The starting design was a nanobody of 123 residues that had no well-defined position on its target, a response regulatory domain-containing protein from Paracoccaceae. All structures and binding outcomes described here came from a model that predicts structure, and none was measured.

The target sequence, which may be a single domain of the protein, was: MEDAGLGADIGTLIIVENFVEADDLRDAFERFHLGPVVHIRSVEHAQAILAETRHRPQLVVLGVTPDADTAQDLLMEQHLRGARILVLNGPPPEVEPLGIAHLSRPYAEDDLNRAIRQLMS

The nanobody began as: QVQLQESGGGLVQAGGSLRLSCAASERILRFYAVGWFRQAPGREREFLAQILTILGTTYYAESVKDRTTISRDNAKNTVYLEMNNLNADDTGIYFCAATRGPPRYSADGYAYWGQGTQVTVSS

Modelled complex:
């Protein structure tokens, strides 16, 4: 039910354009018990959904390349509320902050699993 | 109480390089951005560079972008400024600054400031 997804708890919010990648990510996060998973295709739409709900996802995945200030606003707000952050197309990590991970495309399933374990540790 | 402390200033030969450090008393992820400014005597503080703490995106003033790098080390709670090919116009006090909201690339957008470190470029 579409409305139930918007009114229910969000475990993981995935912000990516590609539906196949989103399905692969959903499968991984569900295996790690990080559901329910909500998939949105833009930062602007994600901001709108979060502004109209009071849900606090425990994990936010950014896999689009928006205006950097817009993306930073969303990620900072969620980070300060306790969410873990995965950035799929960001700068290579030199030193990762606790609760944030970066993963460059293309990535293998093992790379994704390792990033998730790091975020949840 | 937020503290930022700059280090690495001093006397540098023209054509040389500087590497400044800014140590923060709390995790830099609690800031939206960290930036570097400088001030020559009798002038306003000039924006040099900024880094967004989560995304790592960097911004540079046009006048220095070809020879300047801002970076961070989150494990050490430290932000760095490297600048090459120095000249006399680079002489001044260099300040580290941080903000919890969007900074707009100006000093007015930054709420927390270090004491500054003097850089003097000799010919």
């Amino acid at each position: 039910m579409e409305d139930a997804g918007l009114g229910a708890d969000i475990g993981t919010l995935i912000i990516v354009e590609n539906f196949v990648e989103a399905d692969d990510l959903r499968d991984a996060f569900e295996r790690f018990h990080l559901g329910p998973v909500v998939h949105i295709r833009s930062v602007e739409h994600a901001q709108a959904i979060l502004a109209e709900t009071r849900h606090r996802p425990q994990l936010v995945v950014l896999g689009v390349t928006p205006d950097a200030d817009t993306a930073q606003d969303l990620l900072m707000e969620q980070h300060l509320r306790g969410a873990r952050i995965l950035v799929l197309n960001g700068p290579p990590p030199e030193v990762e902050p606790l609760g944030i991970a970066h993963l460059s495309r293309p990535y293998a399933e093992d790379d994704l699993n390792r990033a998730i374990r790091q975020l949840m540790s | 109480q937020v503290q930022l402390q700059e280090s690495g200033g001093g006397l540098v030969q023209a054509g040389g390089s500087l590497r400044l450090s800014c140590a923060a008393s709390e995790r830099i992820l609690r800031f939206y951005a960290v930036g570097w400014f400088r001030q020559a005597p009798g002038r306003e503080r000039e924006f040099l560079a900024q880094i967004l703490t989560i995304l790592g995106t960097t911004y540079y003033a046009e006048s220095v972008k070809d020879r300047t790098t801002i970076s961070r080390d989150n494990a050490k709670n430290t932000v760095y400024l490297e600048m090459n090919n120095l000249n006399a116009d680079d002489t001044g006090i260099y300040f580290c600054a941080a903000t919890r909201g969007p900074p707009r690339y100006s000093a007015d957008g930054y709420a927390y400031w270090g004491q500054g470190t003097q850089v003097t470029v000799s010919s």

Residues are numbered sequentially along each chain, without an antibody numbering scheme. Each mutant was made from the best design so far, called the reference, and was compared with it.

The first mutant carried L55P in CDR2, the second of the nanobody's three binding loops. With the starting design unplaced, L55 had no identifiable partners on the target. The predicted effect was negative, and the starting design remained the reference. The mutant could not be placed reliably either, so contacts did not explain the result, although proline restricts the backbone and may have distorted the loop.

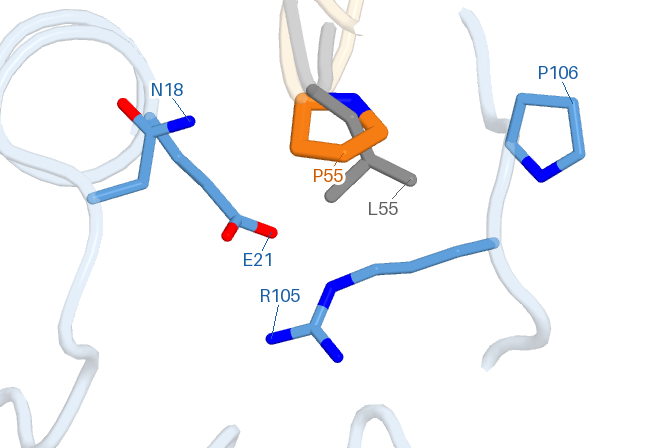
L55P near target N18, E21, R105 and P106, with the old binder laid onto the new pose, the old side chain in gray, the new one in orange and target residues in blue. Throughout, dashed lines are the polar contacts of just the one model drawn; the text goes by what most predictions agree on, which may be fewer bonds.

Y32F removed the hydroxyl from a CDR1 tyrosine that likewise had no assignable contacts. Computed binding went up, and the mutant became the reference. The nanobody now took a defined position, in which F32 lay against target D69, Q72 and D73 and formed a backbone hydrogen bond with Q72. Because the ring was retained, a plausible inference is that it suited this helical surface, whereas the hydroxyl crowded it or was costly to remove from water.

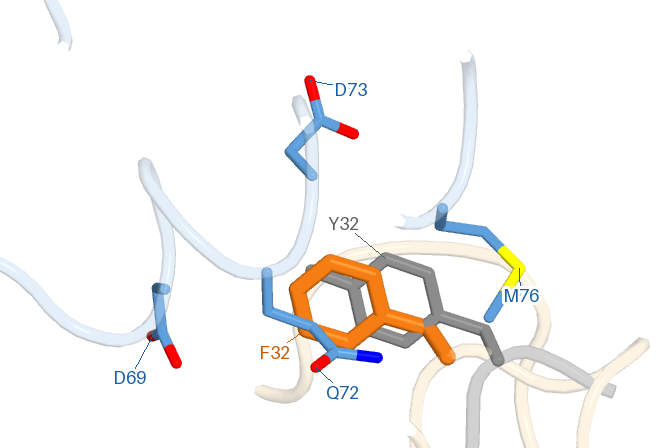
Y32F with target D69, Q72, D73 and M76.

The next mutant combined L29S in CDR1 with P102N and Y105D in CDR3. L29 had rested against target H79, P97 and I100, while P102 and Y105 had no lasting contact with the target. The calculation favored the combination, and all three changes were carried forward. S29 formed a hydrogen bond to target H79, N102 settled against target D69, and binder framework residue N74 gained a hydrogen bond to the backbone of target V95. D105 made no steady contact. The new polar interactions may have outweighed the lost leucine packing, but the gain could not be assigned to any one change.

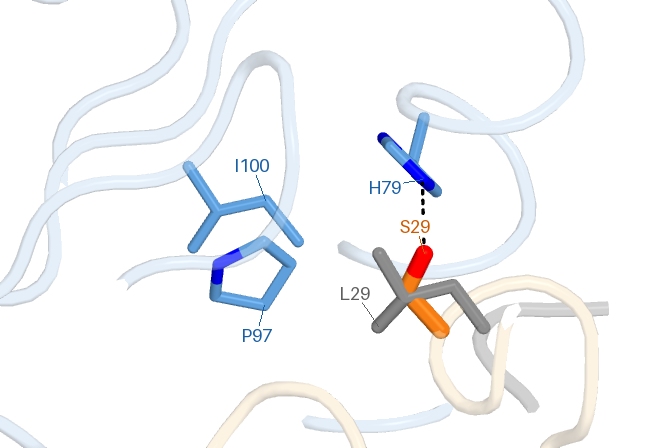
L29S with target H79, P97 and I100.

L55Y put an aromatic ring in place of the CDR2 leucine, which in the reference sat among target A68, A71, Q72, L75 and V87 and made a backbone hydrogen bond with Q72. The modelled interaction became much weaker, and the change was discarded. The mutant had no dependable placement. Leucine had fitted between a helix and a strand of the target, in a largely nonpolar space that was probably too small for tyrosine.

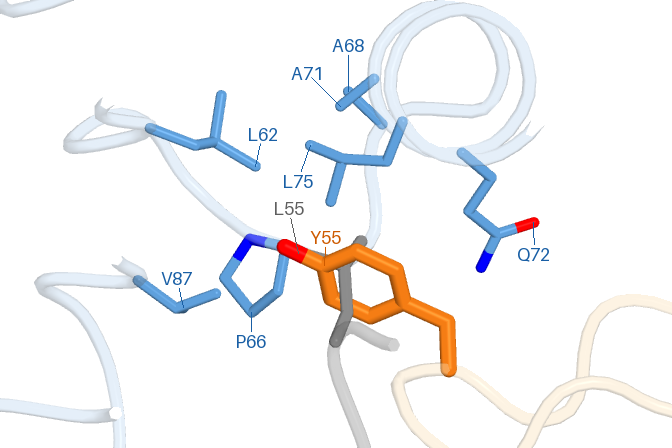
L55Y with target L62, P66, A68, A71, Q72, L75 and V87.

F32L and L52E were then made together. F32 had contacted target Q72 and D73, with its backbone hydrogen bond to Q72, and L52 in CDR2 had leaned on target A68 and Q72. This pair was predicted to be very harmful, so the reference stood. No reliable binding position remained. Glutamate would have brought a negative charge toward a helix already carrying D69 and D73, and leucine lacks the flat face of phenylalanine; either could have been responsible.

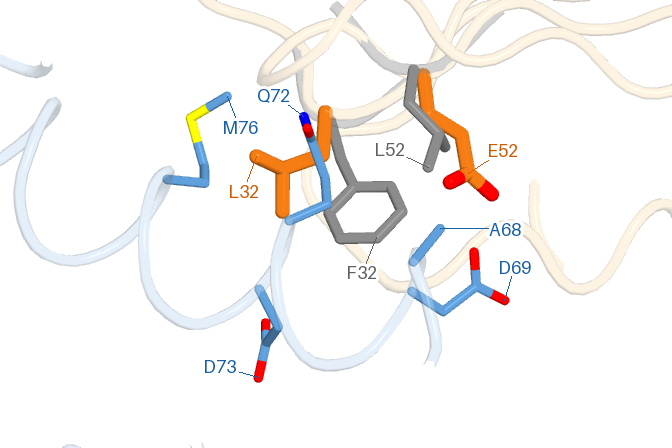
F32L and L52E, laid onto the earlier design's pose, with target A68, D69, Q72, D73 and M76.

A single change, L52R, gave the opposite charge to the position that had covered target A68 and Q72. Computed binding fell sharply, and leucine was retained. The model again failed to settle on an arrangement of the two proteins. Since a positive charge was of no help beside this acidic helix, the position appeared to call for a compact nonpolar side chain.

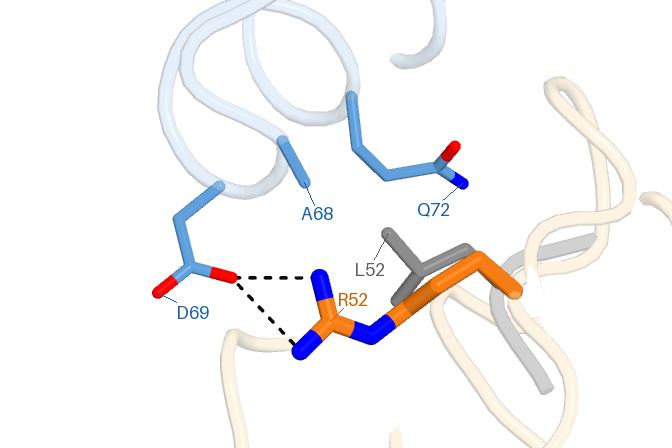
L52R with target A68, D69 and Q72.

The following mutant paired R30N in CDR1 with P103S in CDR3. R30 had only grazed target M76 and L80, and P103 had no persistent partner on the target. The predicted effect was positive, and both changes entered the reference. N30 lightly touched target M76, H79 and L80, while S103 remained without a steady contact. Elsewhere, binder I54 lost its backbone hydrogen bond with target Q72, and L55 lost its packing against target V87. These contacts offered no clear explanation for the improvement.

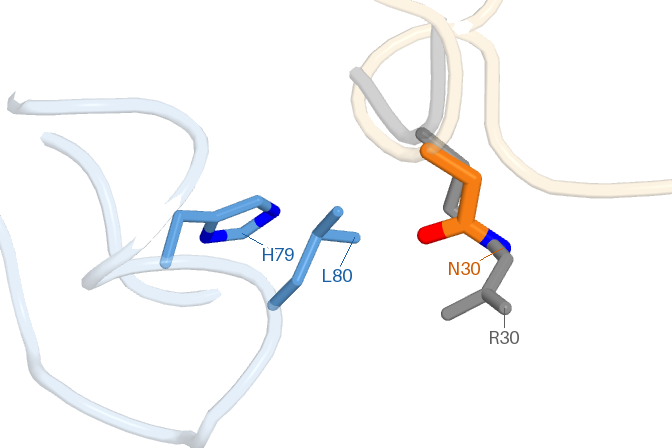
R30N with target H79 and L80.

F31Y, F32L and T53E altered CDR1 and CDR2 at once. F31 had brushed target M76, F32 had lain against target Q72 and D73 with a backbone hydrogen bond to Q72, and T53 had made its own hydrogen bond to that glutamine. The mutant was strongly disfavored by the calculation and was set aside. Its position on the target was uncertain. Replacing a short hydrogen-bonding residue with a longer, charged one may have disrupted the arrangement around Q72, although the other changes could have contributed.

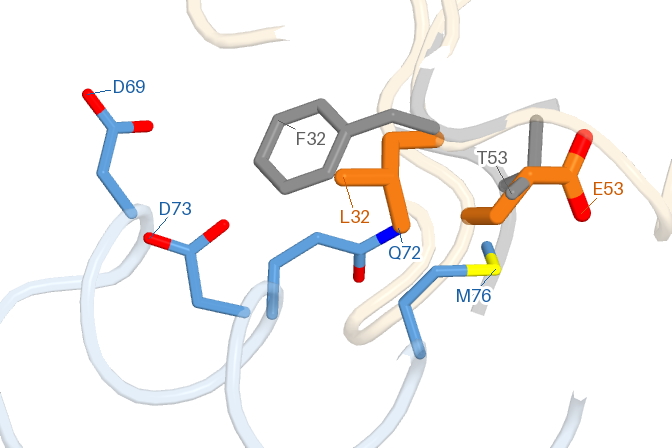
F32L and T53E, laid onto the earlier design's pose, with target D69, Q72, D73 and M76.

Three consecutive CDR1 residues were replaced in the mutant carrying N30V, F31V and F32L. N30 had made glancing contact with target M76, H79 and L80, and F31 with M76, whereas F32 had engaged target Q72 and D73 more closely. The predicted effect was strongly negative, and none of the changes was kept. The complex lost its defined geometry, as it had in each mutant containing F32L. That pattern suggested a need for the aromatic ring at position 32, though F32L was never examined alone.

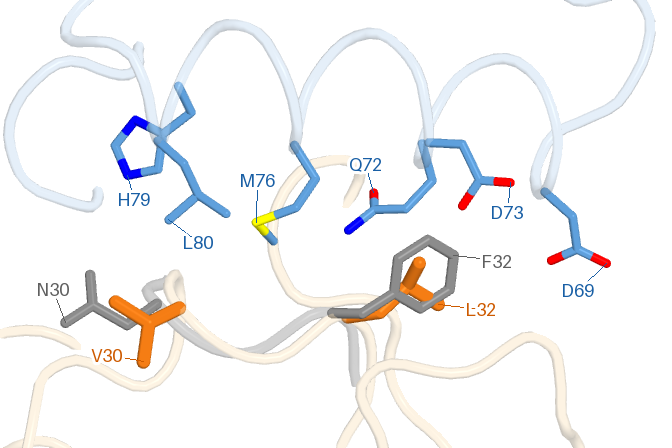
F32L and N30V with target D69, Q72, D73, M76, H79 and L80.

A33G removed the methyl group from a CDR1 residue that had no stable contact with the target. The modelled interaction became stronger, making this mutant the reference. G33 had no steady contact either, but other binder residues recovered theirs: F32 packed against target D69, I54 regained its backbone hydrogen bond with target Q72, and L55 again reached target V87. The benefit was therefore probably indirect, with the small size or backbone freedom of glycine letting CDR1 and CDR2 seat more closely.

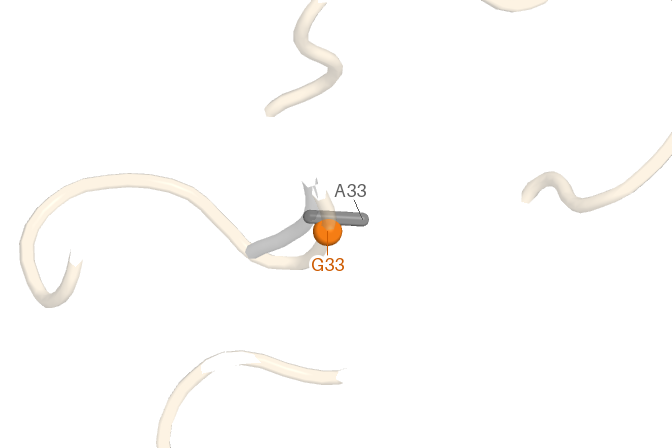
A33G, with no target residue near enough to be drawn.

I54M exchanged a branched CDR2 side chain for a longer, unbranched one. I54 had nestled among target Q72, L75, M76, H79 and I100, with backbone hydrogen bonds to target Q72 and H102. Computed binding went down steeply, and isoleucine stayed. The mutant could not be positioned with confidence. As both residues are hydrophobic, the site probably selected for shape, and the extra reach and flexibility of methionine may have fitted it poorly.

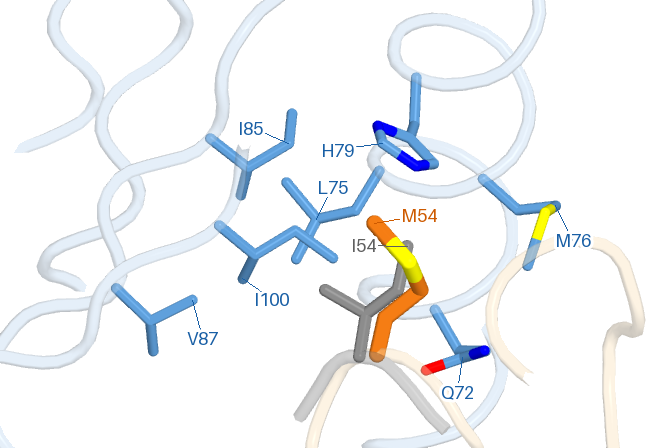
I54M with target Q72, L75, M76, H79, I85, V87 and I100.

Another mutant joined F31L to the CDR3 changes N102K and R104S. F31 had skimmed target Q72 and M76, N102 had packed against target D69 and hydrogen-bonded to target D73, and R104 had formed a salt bridge with D69. The set was predicted to be harmless but of no clear benefit, and the reference was unchanged. L31 made only slight contact with M76, as did K102 with D69, and S104 had no steady partner. Binder S29 gained packing against target P97, and N30 gained a hydrogen bond to target H79 and packing against L80, while L55 lost contact with target V87. Gains around CDR1 may have offset the losses elsewhere.

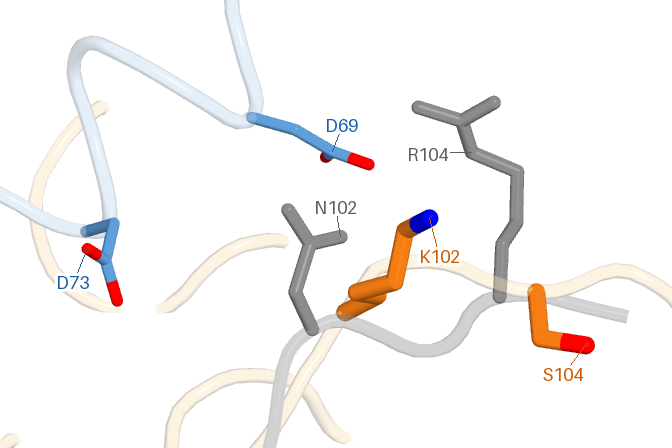
N102K and R104S with target D69 and D73.

T57F and R104W introduced aromatic residues into CDR2 and CDR3. T57 had scarcely reached target A68, and R104 had been paired with target D69. The calculation disfavored this mutant by a wide margin, and it was dropped. F57 packed against target L62, T65 and P66, and W104 against target A68. In the framework, binder R72 met target P93, and binder D73 came close to the like-charged target E94. Meanwhile T53 and I54 lost their hydrogen bonds with target Q72, and I54 no longer packed against it. The nanobody seemed to have shifted, acquiring peripheral contacts at the expense of central ones.

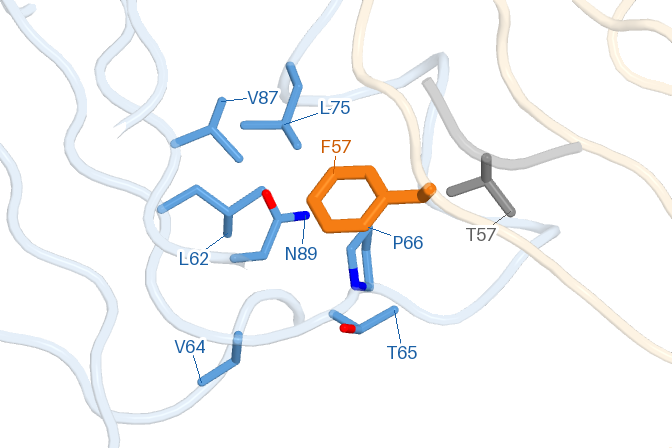
T57F with target L62, V64, T65, P66, L75, V87 and N89.

F31S, N102S and R104Y were next applied together. In the reference, F31 had lightly touched target Q72 and M76, N102 had engaged target D69 and D73, and R104 had supplied the salt bridge to D69. The modelled interaction weakened greatly, and the changes were not retained. S31 grazed M76, S102 packed against and hydrogen-bonded to D69, and binder Y59 also gained a hydrogen bond to D69, but Y104 had no lasting contact. Loss of the salt bridge may have contributed, yet the mutant containing R104S had tolerated that loss, so the contacts did not fully explain the decline.

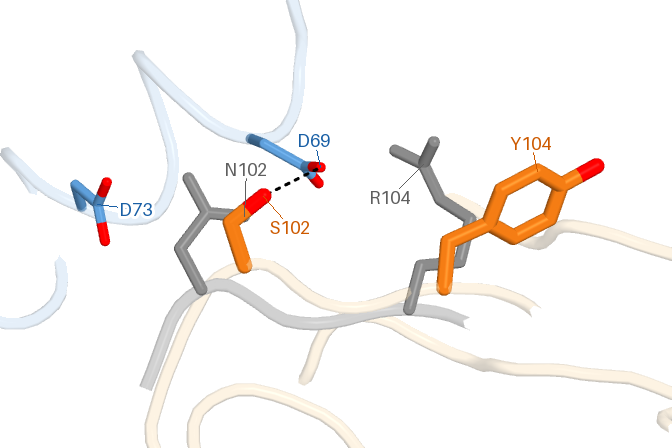
N102S and R104Y with target D69 and D73.

N30D and I54L each roughly preserved side-chain size. N30 had been in marginal contact with target M76 and L80, and I54 had occupied the site lined by target Q72, L75, M76, H79 and I100. The pair was predicted to be harmful, and the reference was kept. L54 reproduced the packing partners and backbone hydrogen bonds of isoleucine, and D30 brushed target M76, H79 and L80, but binder S29 lost its hydrogen bond to H79. A charge beside nonpolar residues or a subtly poorer fit of leucine could have been the cause; the two were not separated.

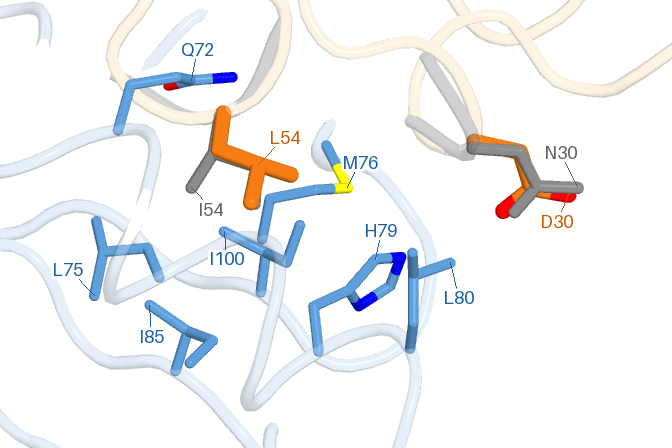
I54L and N30D with target Q72, L75, M76, H79, L80, I85 and I100.

T53H replaced the CDR2 threonine that had hydrogen-bonded to target Q72. A large negative effect was predicted, and threonine remained. No trustworthy placement was obtained for the mutant. Histidine can also form hydrogen bonds, so the difficulty probably lay in its bulk and geometry, a reading consistent with the earlier mutant that put the longer glutamate here.

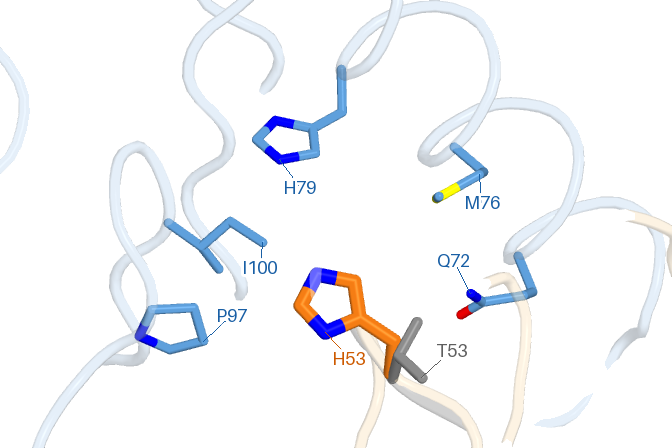
T53H with target Q72, M76, H79, P97 and I100.

L55F changed the leucine that had lain among target A68, A71, Q72, L75 and V87 to another nonpolar residue. Computed binding dropped a long way, and the change was rejected. The nanobody once more lacked a defined position. Phenylalanine thus behaved like tyrosine, which suggested that the size and rigidity of the ring, with or without a hydroxyl, were unsuited to this site.

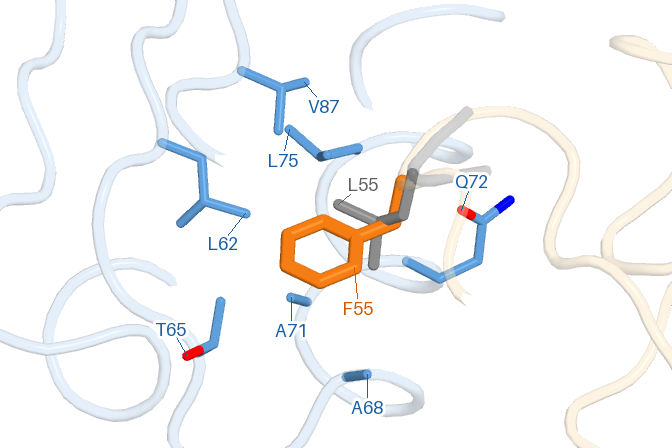
L55F with target L62, T65, A68, A71, Q72, L75 and V87.

F31L was also made alone, replacing a CDR1 phenylalanine that had only skimmed target Q72 and M76. It was predicted to be helpful and was adopted. L31 touched the same residues just as lightly, but binder S29 now packed against target P97, and N30 hydrogen-bonded to target H79 and packed against L80. In exchange, S29 lost its hydrogen bond to H79, F32 its contact with target D69, and N102 its hydrogen bond to target D73. The same CDR1 gains had appeared in the earlier mutant containing F31L, suggesting that leucine acted by letting the neighboring residues settle differently.

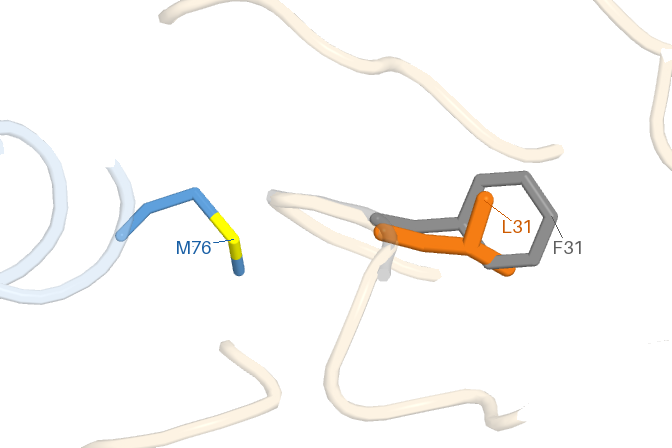
F31L with target M76.

This mutant was the best design overall, carrying L29S, R30N, F31L, Y32F, A33G, P102N, P103S and Y105D. Its computed binding was far better than that of the starting design, and its interface was predicted with confidence.

Its sequence was: QVQLQESGGGLVQAGGSLRLSCAASERISNLFGVGWFRQAPGREREFLAQILTILGTTYYAESVKDRTTISRDNAKNTVYLEMNNLNADDTGIYFCAATRGNSRDSADGYAYWGQGTQVTVSS

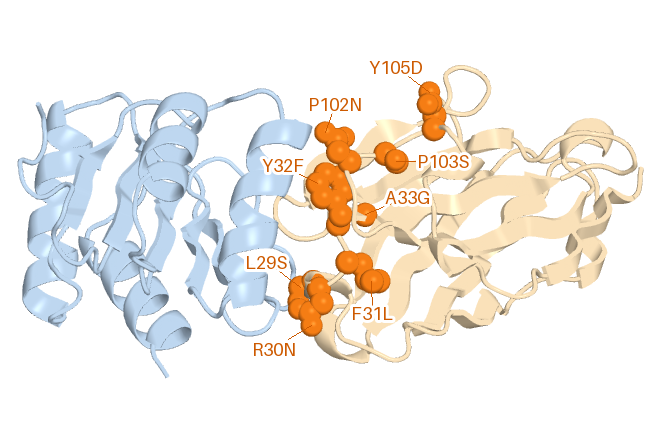
The whole final complex, with the target in pale blue, the binder in pale orange and the side chains that differ from the start as orange spheres.

Taken together, the predictions favored a binder centered on target Q72 and the helical surface running from A68 to L80. CDR2 carried the core of the interface and kept its original residues: a nonpolar leucine at 52, a short hydrogen-bonding threonine at 53, and branched aliphatic side chains at 54 and 55 reaching toward target L75, I100 and V87. In CDR1, the calculation preferred phenylalanine to tyrosine at 32, against target Q72 and D73, and favored leucine at 31 and glycine at 33, apparently for their influence on how the loops sat.

Around this core, binder R27 and S29 rested on target L98 and P97, N30 hydrogen-bonded to target H79, and framework N74 to the backbone of target V95. N102 and R104 offered polar and positive partners to target D69, although none of these peripheral residues was tested alone. The predictions argued against charge at binder position 52, larger side chains at 53, methionine at 54, aromatic rings at 55 and, less certainly, loss of the ring at 32. They favored changes that refined the surrounding loops while leaving the close-fitting side chains around target Q72 in place.